Target, a ubiquinone-binding protein from Hahellaceae: MRTPMQMFELVNDVEAYPKFLPWCRQVAVLSAGERAMTASLTVGKGRVLHSFTTRNTLSPHESIHMQLVDGPLSRLQGTWQFKPLGAEGCRVTLSLDYGLSGRLSSFAAEPLLQSMAGEVMDAFIKRAGELY

Starting antibody Fv: VH: QVQLTESGPGLVAPSQSLSITCTVSGFSLTDYLVHWVRQPPGKGLEWLVVIMSNGKTYYNSALKSRLSISKDNSKSQVFLKMNSLQTDDTAMYYCARLDVEGYWGQGTTLTVSS VL: DIELTQSPATLSVTPGDSVSLSCRASQSIVTLLHWYQQKSHESPRLLIKYAKRLESGIPSRFSGSGSGTDFTLSINSVETEDFGMYFCQQNAQYPFTFGGGTKLEIK

Predicted complex (target, then binder):
Amino acid sequence: MRTPMQMFELVNDVEAYPKFLPWCRQVAVLSAGERAMTASLTVGKGRVLHSFTTRNTLSPHESIHMQLVDGPLSRLQGTWQFKPLGAEGCRVTLSLDYGLSGRLSSFAAEPLLQSMAGEVMDAFIKRAGELY
Amino acid sequence: QVQLTESGPGLVAPSQSLSITCTVSGFSLTDYLVHWVRQPPGKGLEWLVVIMSNGKTYYNSALKSRLSISKDNSKSQVFLKMNSLQTDDTAMYYCARLDVEGYWGQGTTLTVSS
Amino acid sequence: DIELTQSPATLSVTPGDSVSLSCRASQSIVTLLHWYQQKSHESPRLLIKYAKRLESGIPSRFSGSGSGTDFTLSINSVETEDFGMYFCQQNAQYPFTFGGGTKLEIK
């Protein structure tokens, strides 16, 4: 059983991502605080790498809203939500909304993003089992 | 209006310690990181150090043993300390936000001379 | 640590010339490369972020290109106000690093 606080802290600890997300090669936190965080992620499979920089708005233990600052997409928004499930549980949801640019980099990035989106929840659930 | 302002001693003797302060306004140190960067006269920029909100610190690899950084969020101040100064530590010292916006202070000059 | 190598060290030109400045990274930083201008006795000024994205208020004669390890800053028709130092900087990983700089000077 994991609380909203535990799951929020897991998702917000972006510097740990390379340890358990195989497509995540490196992360640099550019700013970080209680209500906001900006980070750059280098992701990829094989020799093809992409970088995404997001500004995240934090509602501690409740939600994380991500907006694209820079990357191979015309836009990216995402929302993690952490809802209490009973006294010691948590329902975690991730919603993503993104757009492609007309550039080759955007087309190369979409298959990776789709692969990541299909696997990310399972990876975080597994990681939570390792930590809590 | 984002502003960063450095203040320091100006002149320090070799083997002594540097202590300089970055005072910020227009943003909160609980939300943004302030980095220290220096520039020797006529030379390039050298990144020094940053402290995260949770206290984690990243250092210039060559200078790590001599640097420390701290902050006081309520005073909007970030503090740089460098020990065992030598003449080649003579430089302009800047504090900066090196996030997506690139804000810099005006710099403060440190001269290390006997 | 990621080393950034800028070339040439000095570039002497006449106003109106077009120029290109090079920055090479010791390992891939994808597009996490930023360009600064520094005029004499001034703080650095951000020109280009993410290799190619022009910062607000910067004239369109400045542009950036490249990804991975090789990056270029271009100035189309240099103006007298453009003379000074140019630095590249990476924020792909800590420690952050700067290139050694290129001095753009009047011929």

The site lies mainly on the target's strands, taking in V29 to A32, S40, L49 to T53, V69 and D70, with E15 on a helix. The antibody's heavy chain (HC) starts out against L30, S31 and their neighbors, also reaching E15 and V69. Its light chain (LC) covers S40, L49 to T53 and D70, and shares V29 and L30. Residues marked HC or LC are the antibody's, numbered sequentially along each chain, and unmarked ones are the target's.

Every structure and binding verdict here comes from a computed interface, not a measurement. Each round tests mutations on the baseline, the best design so far.

Q: How does a variant with HC L33F and LC F96Y bind compared with the starting design?

A: It is predicted to bind more tightly, and becomes the baseline. In CDR-H1, HC L33 rests against L30 and S31, whereas phenylalanine spreads across V29, L30, S31 and A32. A broad nonpolar ring plausibly suits this largely hydrophobic stretch. In CDR-L3, LC F96 leans on L30, which the tyrosine only grazes.

Elsewhere, HC E101 gains a salt bridge with R55, and the backbone of LC A92 a hydrogen bond to Q26. Hydrogen bonds are lost from HC Y58 to E15, LC T31 to S51 and LC Y94 to the V29 backbone. With so much shifting, neither mutation can take sole credit.

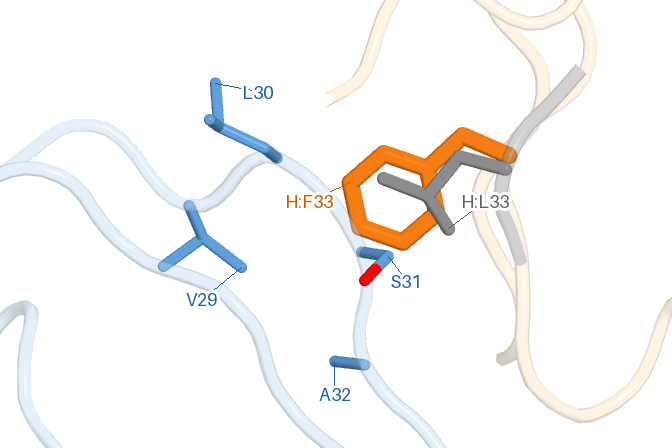
HC L33F beside target V29, L30, S31 and A32, with the old side chain gray, the new one orange and the target's residues blue. These views use one predicted model apiece and draw its polar contacts as dashes; the description keeps to bonds found in a majority of the models.

Q: Were the binder to carry HC F33H, how would it fare against the baseline?

A: Likely far worse, so the phenylalanine stays. The variant cannot be placed reliably on the target, leaving no new contacts to read. Histidine keeps a ring but is smaller and more polar, and probably makes a poor cover for V29, L30 and A32.

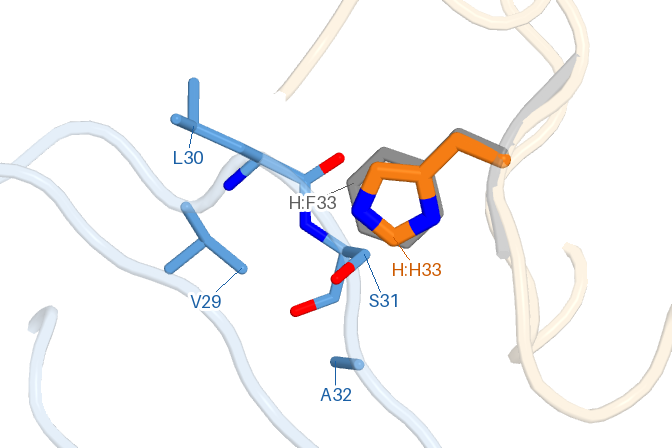
HC F33H laid onto the earlier design's pose, with target V29 to A32.

Q: Good or bad for binding: LC A92G?

A: Bad, by prediction, and it is dropped. The hydrogen bond from this CDR-L3 position to Q26 survives, since it uses the backbone. What disappears is a backbone-to-backbone bond on the other chain, between HC D31 and A32. Glycine may loosen the loop and let the Fv shift, but the local contacts do not explain the loss.

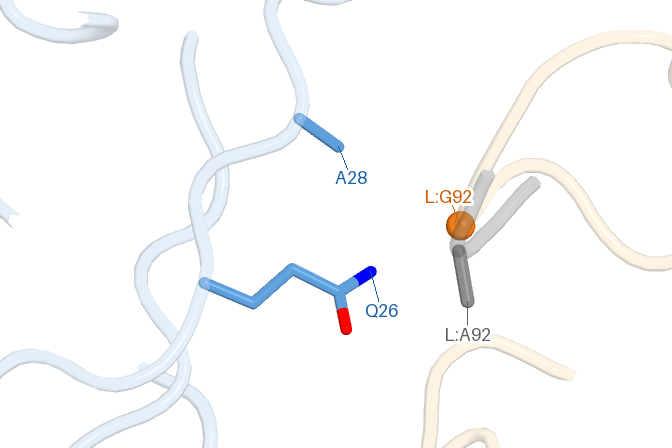
LC A92G with target Q26 and A28.

Q: Could HC Y32L with LC Y50L weaken the interaction?

A: Yes, it likely weakens it greatly, and the baseline stands. HC Y32 lies against S31, which leucine scarcely reaches. In CDR-L2, LC Y50 spans T53, V69 and D70, and leucine there loses V69. HC D31 also gives up its backbone bond to A32, and LC V30 its contact with L49 and H50. Shorter, branched side chains seem unable to replace the flat rings, though the blame cannot be divided between them.

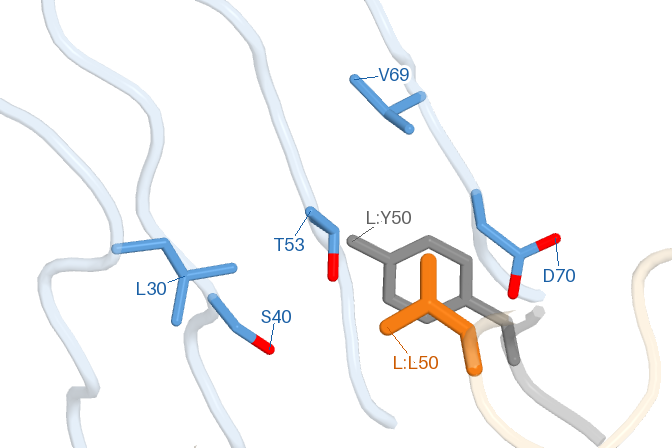
LC Y50L with target L30, S40, T53, V69 and D70.

Q: Is it fair to say that HC Y32I outperforms the baseline?

A: No, it is predicted to underperform by a wide margin and is set aside. The tyrosine's contact with S31 gives way to a model with no dependable binding position. This mutation comes alone, so it shows that the position matters. Isoleucine branches close to the backbone and has no flat face, so it may both miss S31 and disturb CDR-H1.

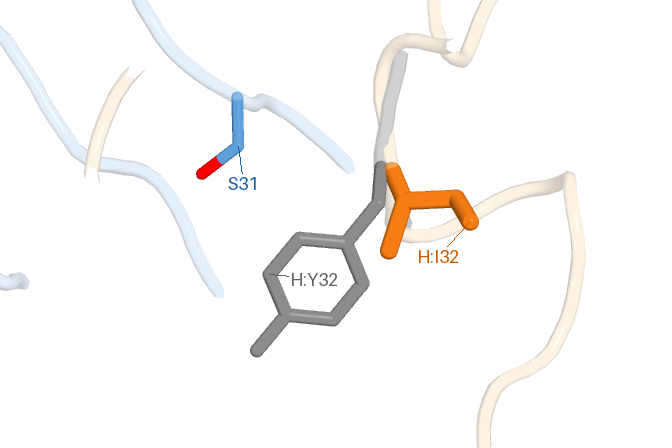
HC Y32I laid onto the earlier design's pose, with target S31.

Q: What would you expect from LC L32I together with LC A92Y?

A: Expect stronger binding, probably, and both mutations enter the baseline. In CDR-L1, LC L32 touches S40, while isoleucine touches S51 instead. LC Y92 retains the backbone hydrogen bond to Q26 and adds side-chain contact with Q26 and T42. A tyrosine can lie over such polar residues and cover surface that alanine cannot reach. That is a plausible source of the gain, although the isoleucine may contribute too.

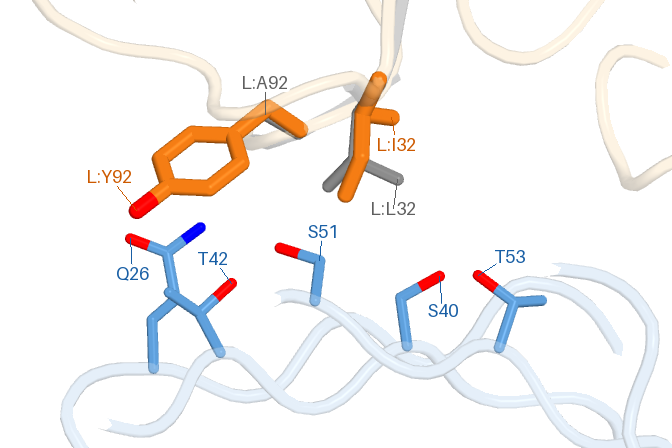
LC A92Y and LC L32I with target Q26, S40, T42, S51 and T53.

Q: How does a variant with HC Y32S and HC V100L bind compared with the baseline?

A: It is modelled as binding much more weakly, and neither mutation is kept. The Fv adopts a different pose. HC position 32 leaves S31 and merely brushes E34, while HC position 100, in CDR-H3, moves from V69 to R35. Losing the ring, enlarging the valine, or both may unseat the original fit, and the new contacts appear to be poor compensation.

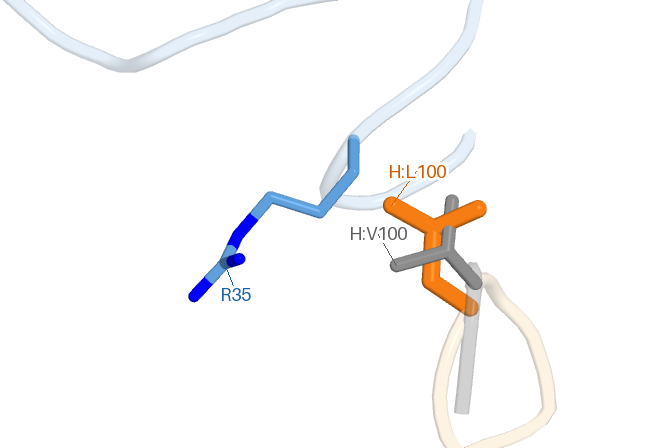
HC V100L with target R35, the old binder laid onto the new pose.

Q: If the binder carried HC D31K and LC Y50F, how would it fare?

A: Likely far worse than the baseline, which is unchanged. Beforehand, HC D31 bonds backbone to backbone with A32, and LC Y50 sits against T53 and D70. Afterwards, no trustworthy pose emerges. Lysine could in principle make the same backbone bond, but it reverses the charge and may alter the loop. Phenylalanine removes a hydroxyl from a polar neighborhood. Either could be responsible.

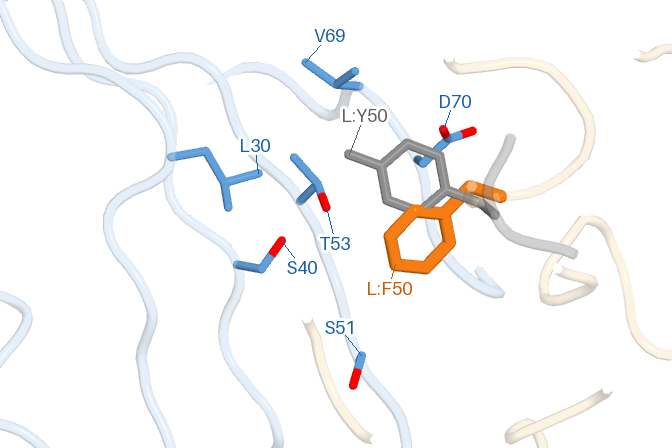
LC Y50F with target L30, S40, S51, T53, V69 and D70.

Q: Is HC M52R good or bad for binding?

A: Good, as computed, and the arginine joins the baseline. HC M52, in CDR-H2, touches V29 in the starting design but by now has no consistent partner. Arginine forms a salt bridge with E15. Its length and positive charge suit that acidic helix residue, and because the mutation comes alone, the new bridge is the likely reason for the gain.

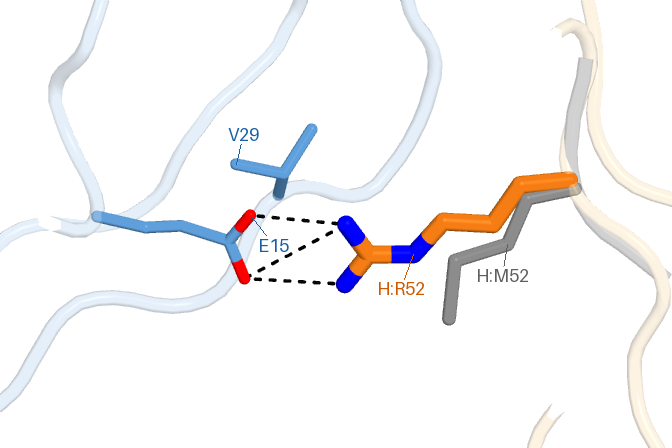
HC M52R with target E15 and V29.

Q: Could HC D31L with HC F33Y weaken the interaction?

A: Yes, severely according to the prediction, so both are discarded. The baseline holds A32 through the HC D31 backbone and covers V29 to A32 with HC F33, whereas the variant finds no convincing position. Tyrosine may force a hydroxyl into a snug nonpolar contact, echoing the trouble with histidine. Leucine also strips a polar side chain from the loop, so the cause remains open.

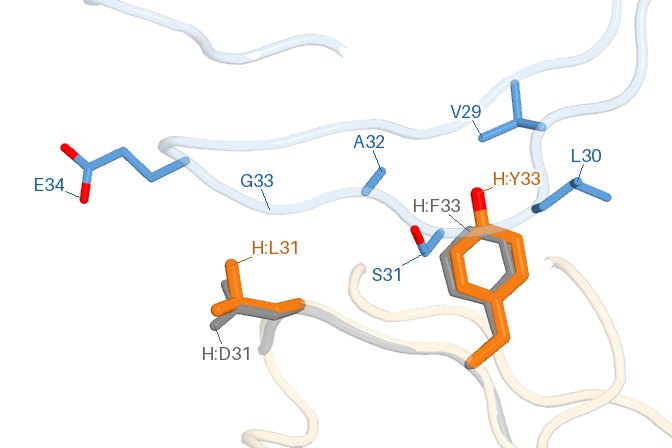
HC F33Y and HC D31L laid onto the earlier design's pose, with target V29 to E34.

Q: Does a variant with LC I32F and LC Y94H outperform the baseline?

A: No, its predicted binding falls far short, and it is not carried forward. Phenylalanine at LC position 32 touches S40 as well as S51, and LC T31 regains its hydrogen bond to S51. In CDR-L3, the faint contact of LC Y94 with V29 fades away with histidine. These contacts do not explain so large a drop, a reminder that touching more of the target need not mean a better fit.

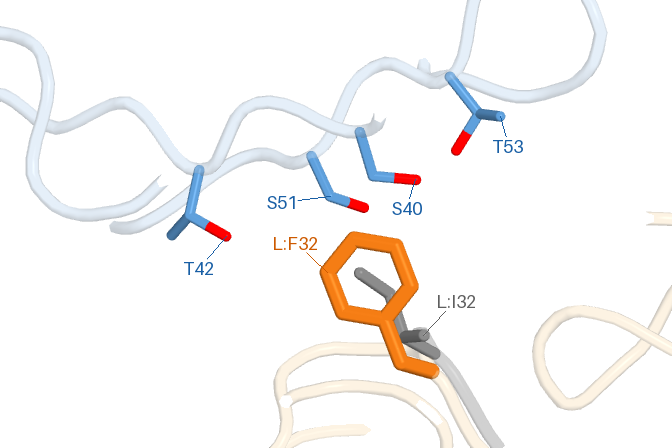
LC I32F with target S40, T42, S51 and T53.

Q: What would you expect if HC R52L and LC Y92A were applied?

A: Expect much weaker binding, most likely, so the baseline holds. Leucine cannot form the salt bridge to E15, and alanine lacks the ring that covers Q26 and T42. The resulting pose is too uncertain to interpret. Earlier baselines do settle on the target with LC A92 and without that bridge, so those two losses may not be the whole story.

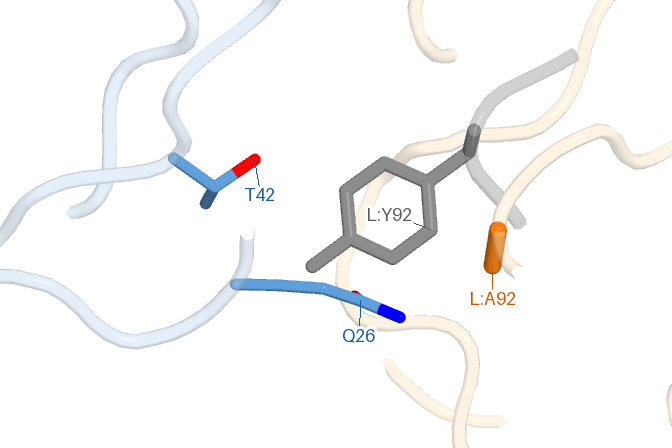
LC Y92A with target Q26 and T42.

Q: How does a variant with HC Y32F and HC R52I bind compared with the baseline?

A: Far more weakly in the model, and it is passed over. HC F32 still rests against S31, but HC I52 makes no lasting contact, and the bridge to E15 is gone. That lost charge pair is the most visible explanation, though the missing tyrosine hydroxyl could matter as well.

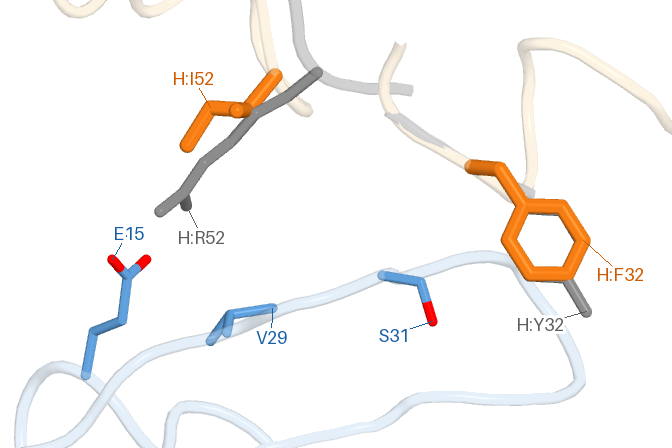
HC Y32F and HC R52I with target E15, V29 and S31.

Q: Were the binder to carry LC N91D, how would it fare?

A: Likely far worse than the baseline, so the asparagine remains. LC N91, in CDR-L3, only skims A28 and L30, yet with aspartate the Fv has no reliable placement. The two side chains are similar in size, which points to chemistry. A negative charge beside these nonpolar residues is probably costly to bury, and the amide may also help hold the loop in shape.

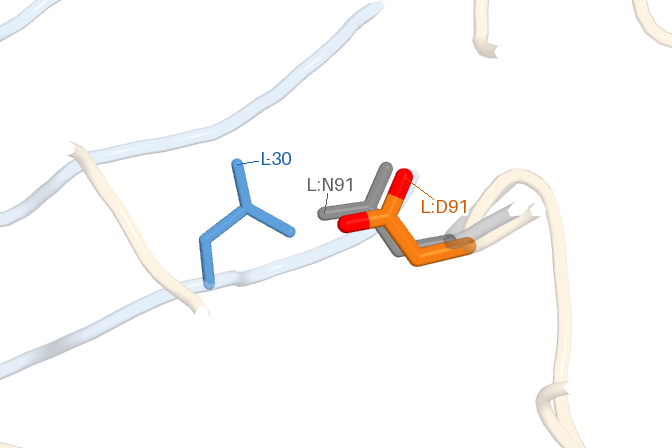
LC N91D laid onto the earlier design's pose, with target L30.

The best design overall carries HC L33F and HC M52R with LC L32I, LC A92Y and LC F96Y. It is predicted to bind far better than the start, with a confidently modelled interface.

Its sequence is: VH: QVQLTESGPGLVAPSQSLSITCTVSGFSLTDYFVHWVRQPPGKGLEWLVVIRSNGKTYYNSALKSRLSISKDNSKSQVFLKMNSLQTDDTAMYYCARLDVEGYWGQGTTLTVSS VL: DIELTQSPATLSVTPGDSVSLSCRASQSIVTILHWYQQKSHESPRLLIKYAKRLESGIPSRFSGSGSGTDFTLSINSVETEDFGMYFCQQNYQYPYTFGGGTKLEIK

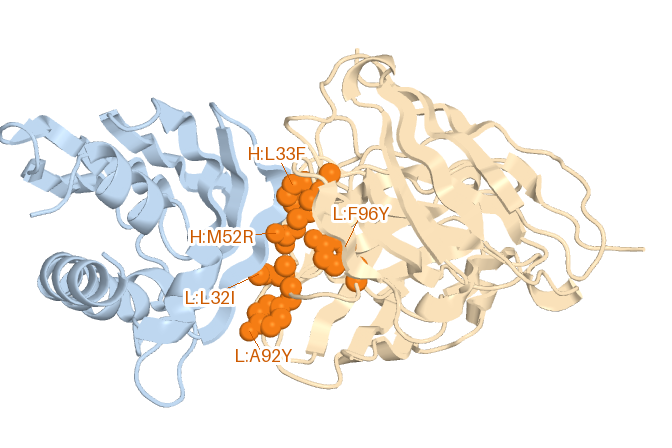
The final complex, with the target pale blue, the binder pale orange and the side chains that differ from the start as orange spheres.

Q: What does this target want from a binder?

A: The predictions favor a nonpolar aromatic ring at HC 33 over V29 to A32, and a long, positive side chain at HC 52 to meet E15. They favor tyrosines at HC 32 against S31, at LC 50 across T53, V69 and D70, and at LC 92 over Q26 and T42. Compact aliphatic residues accompany these, with HC V100 on V69, LC V30 on L49 to S51, and LC I32 on S51. The modelled interface also includes salt bridges from HC E101 to R55 and LC R53 to D70, hydrogen bonds from HC D31 and HC S53 to the A32 backbone, and HC D99 against L30.

Single mutations argue against histidine at HC 33, isoleucine at HC 32, glycine at LC 92 and a negative charge at LC 91. With less certainty, since the evidence comes from pairs, the predictions also discourage replacing HC D31 or LC Y50, adding a hydroxyl at HC 33, enlarging HC V100 or LC I32, and trading HC R52 for a hydrophobic residue.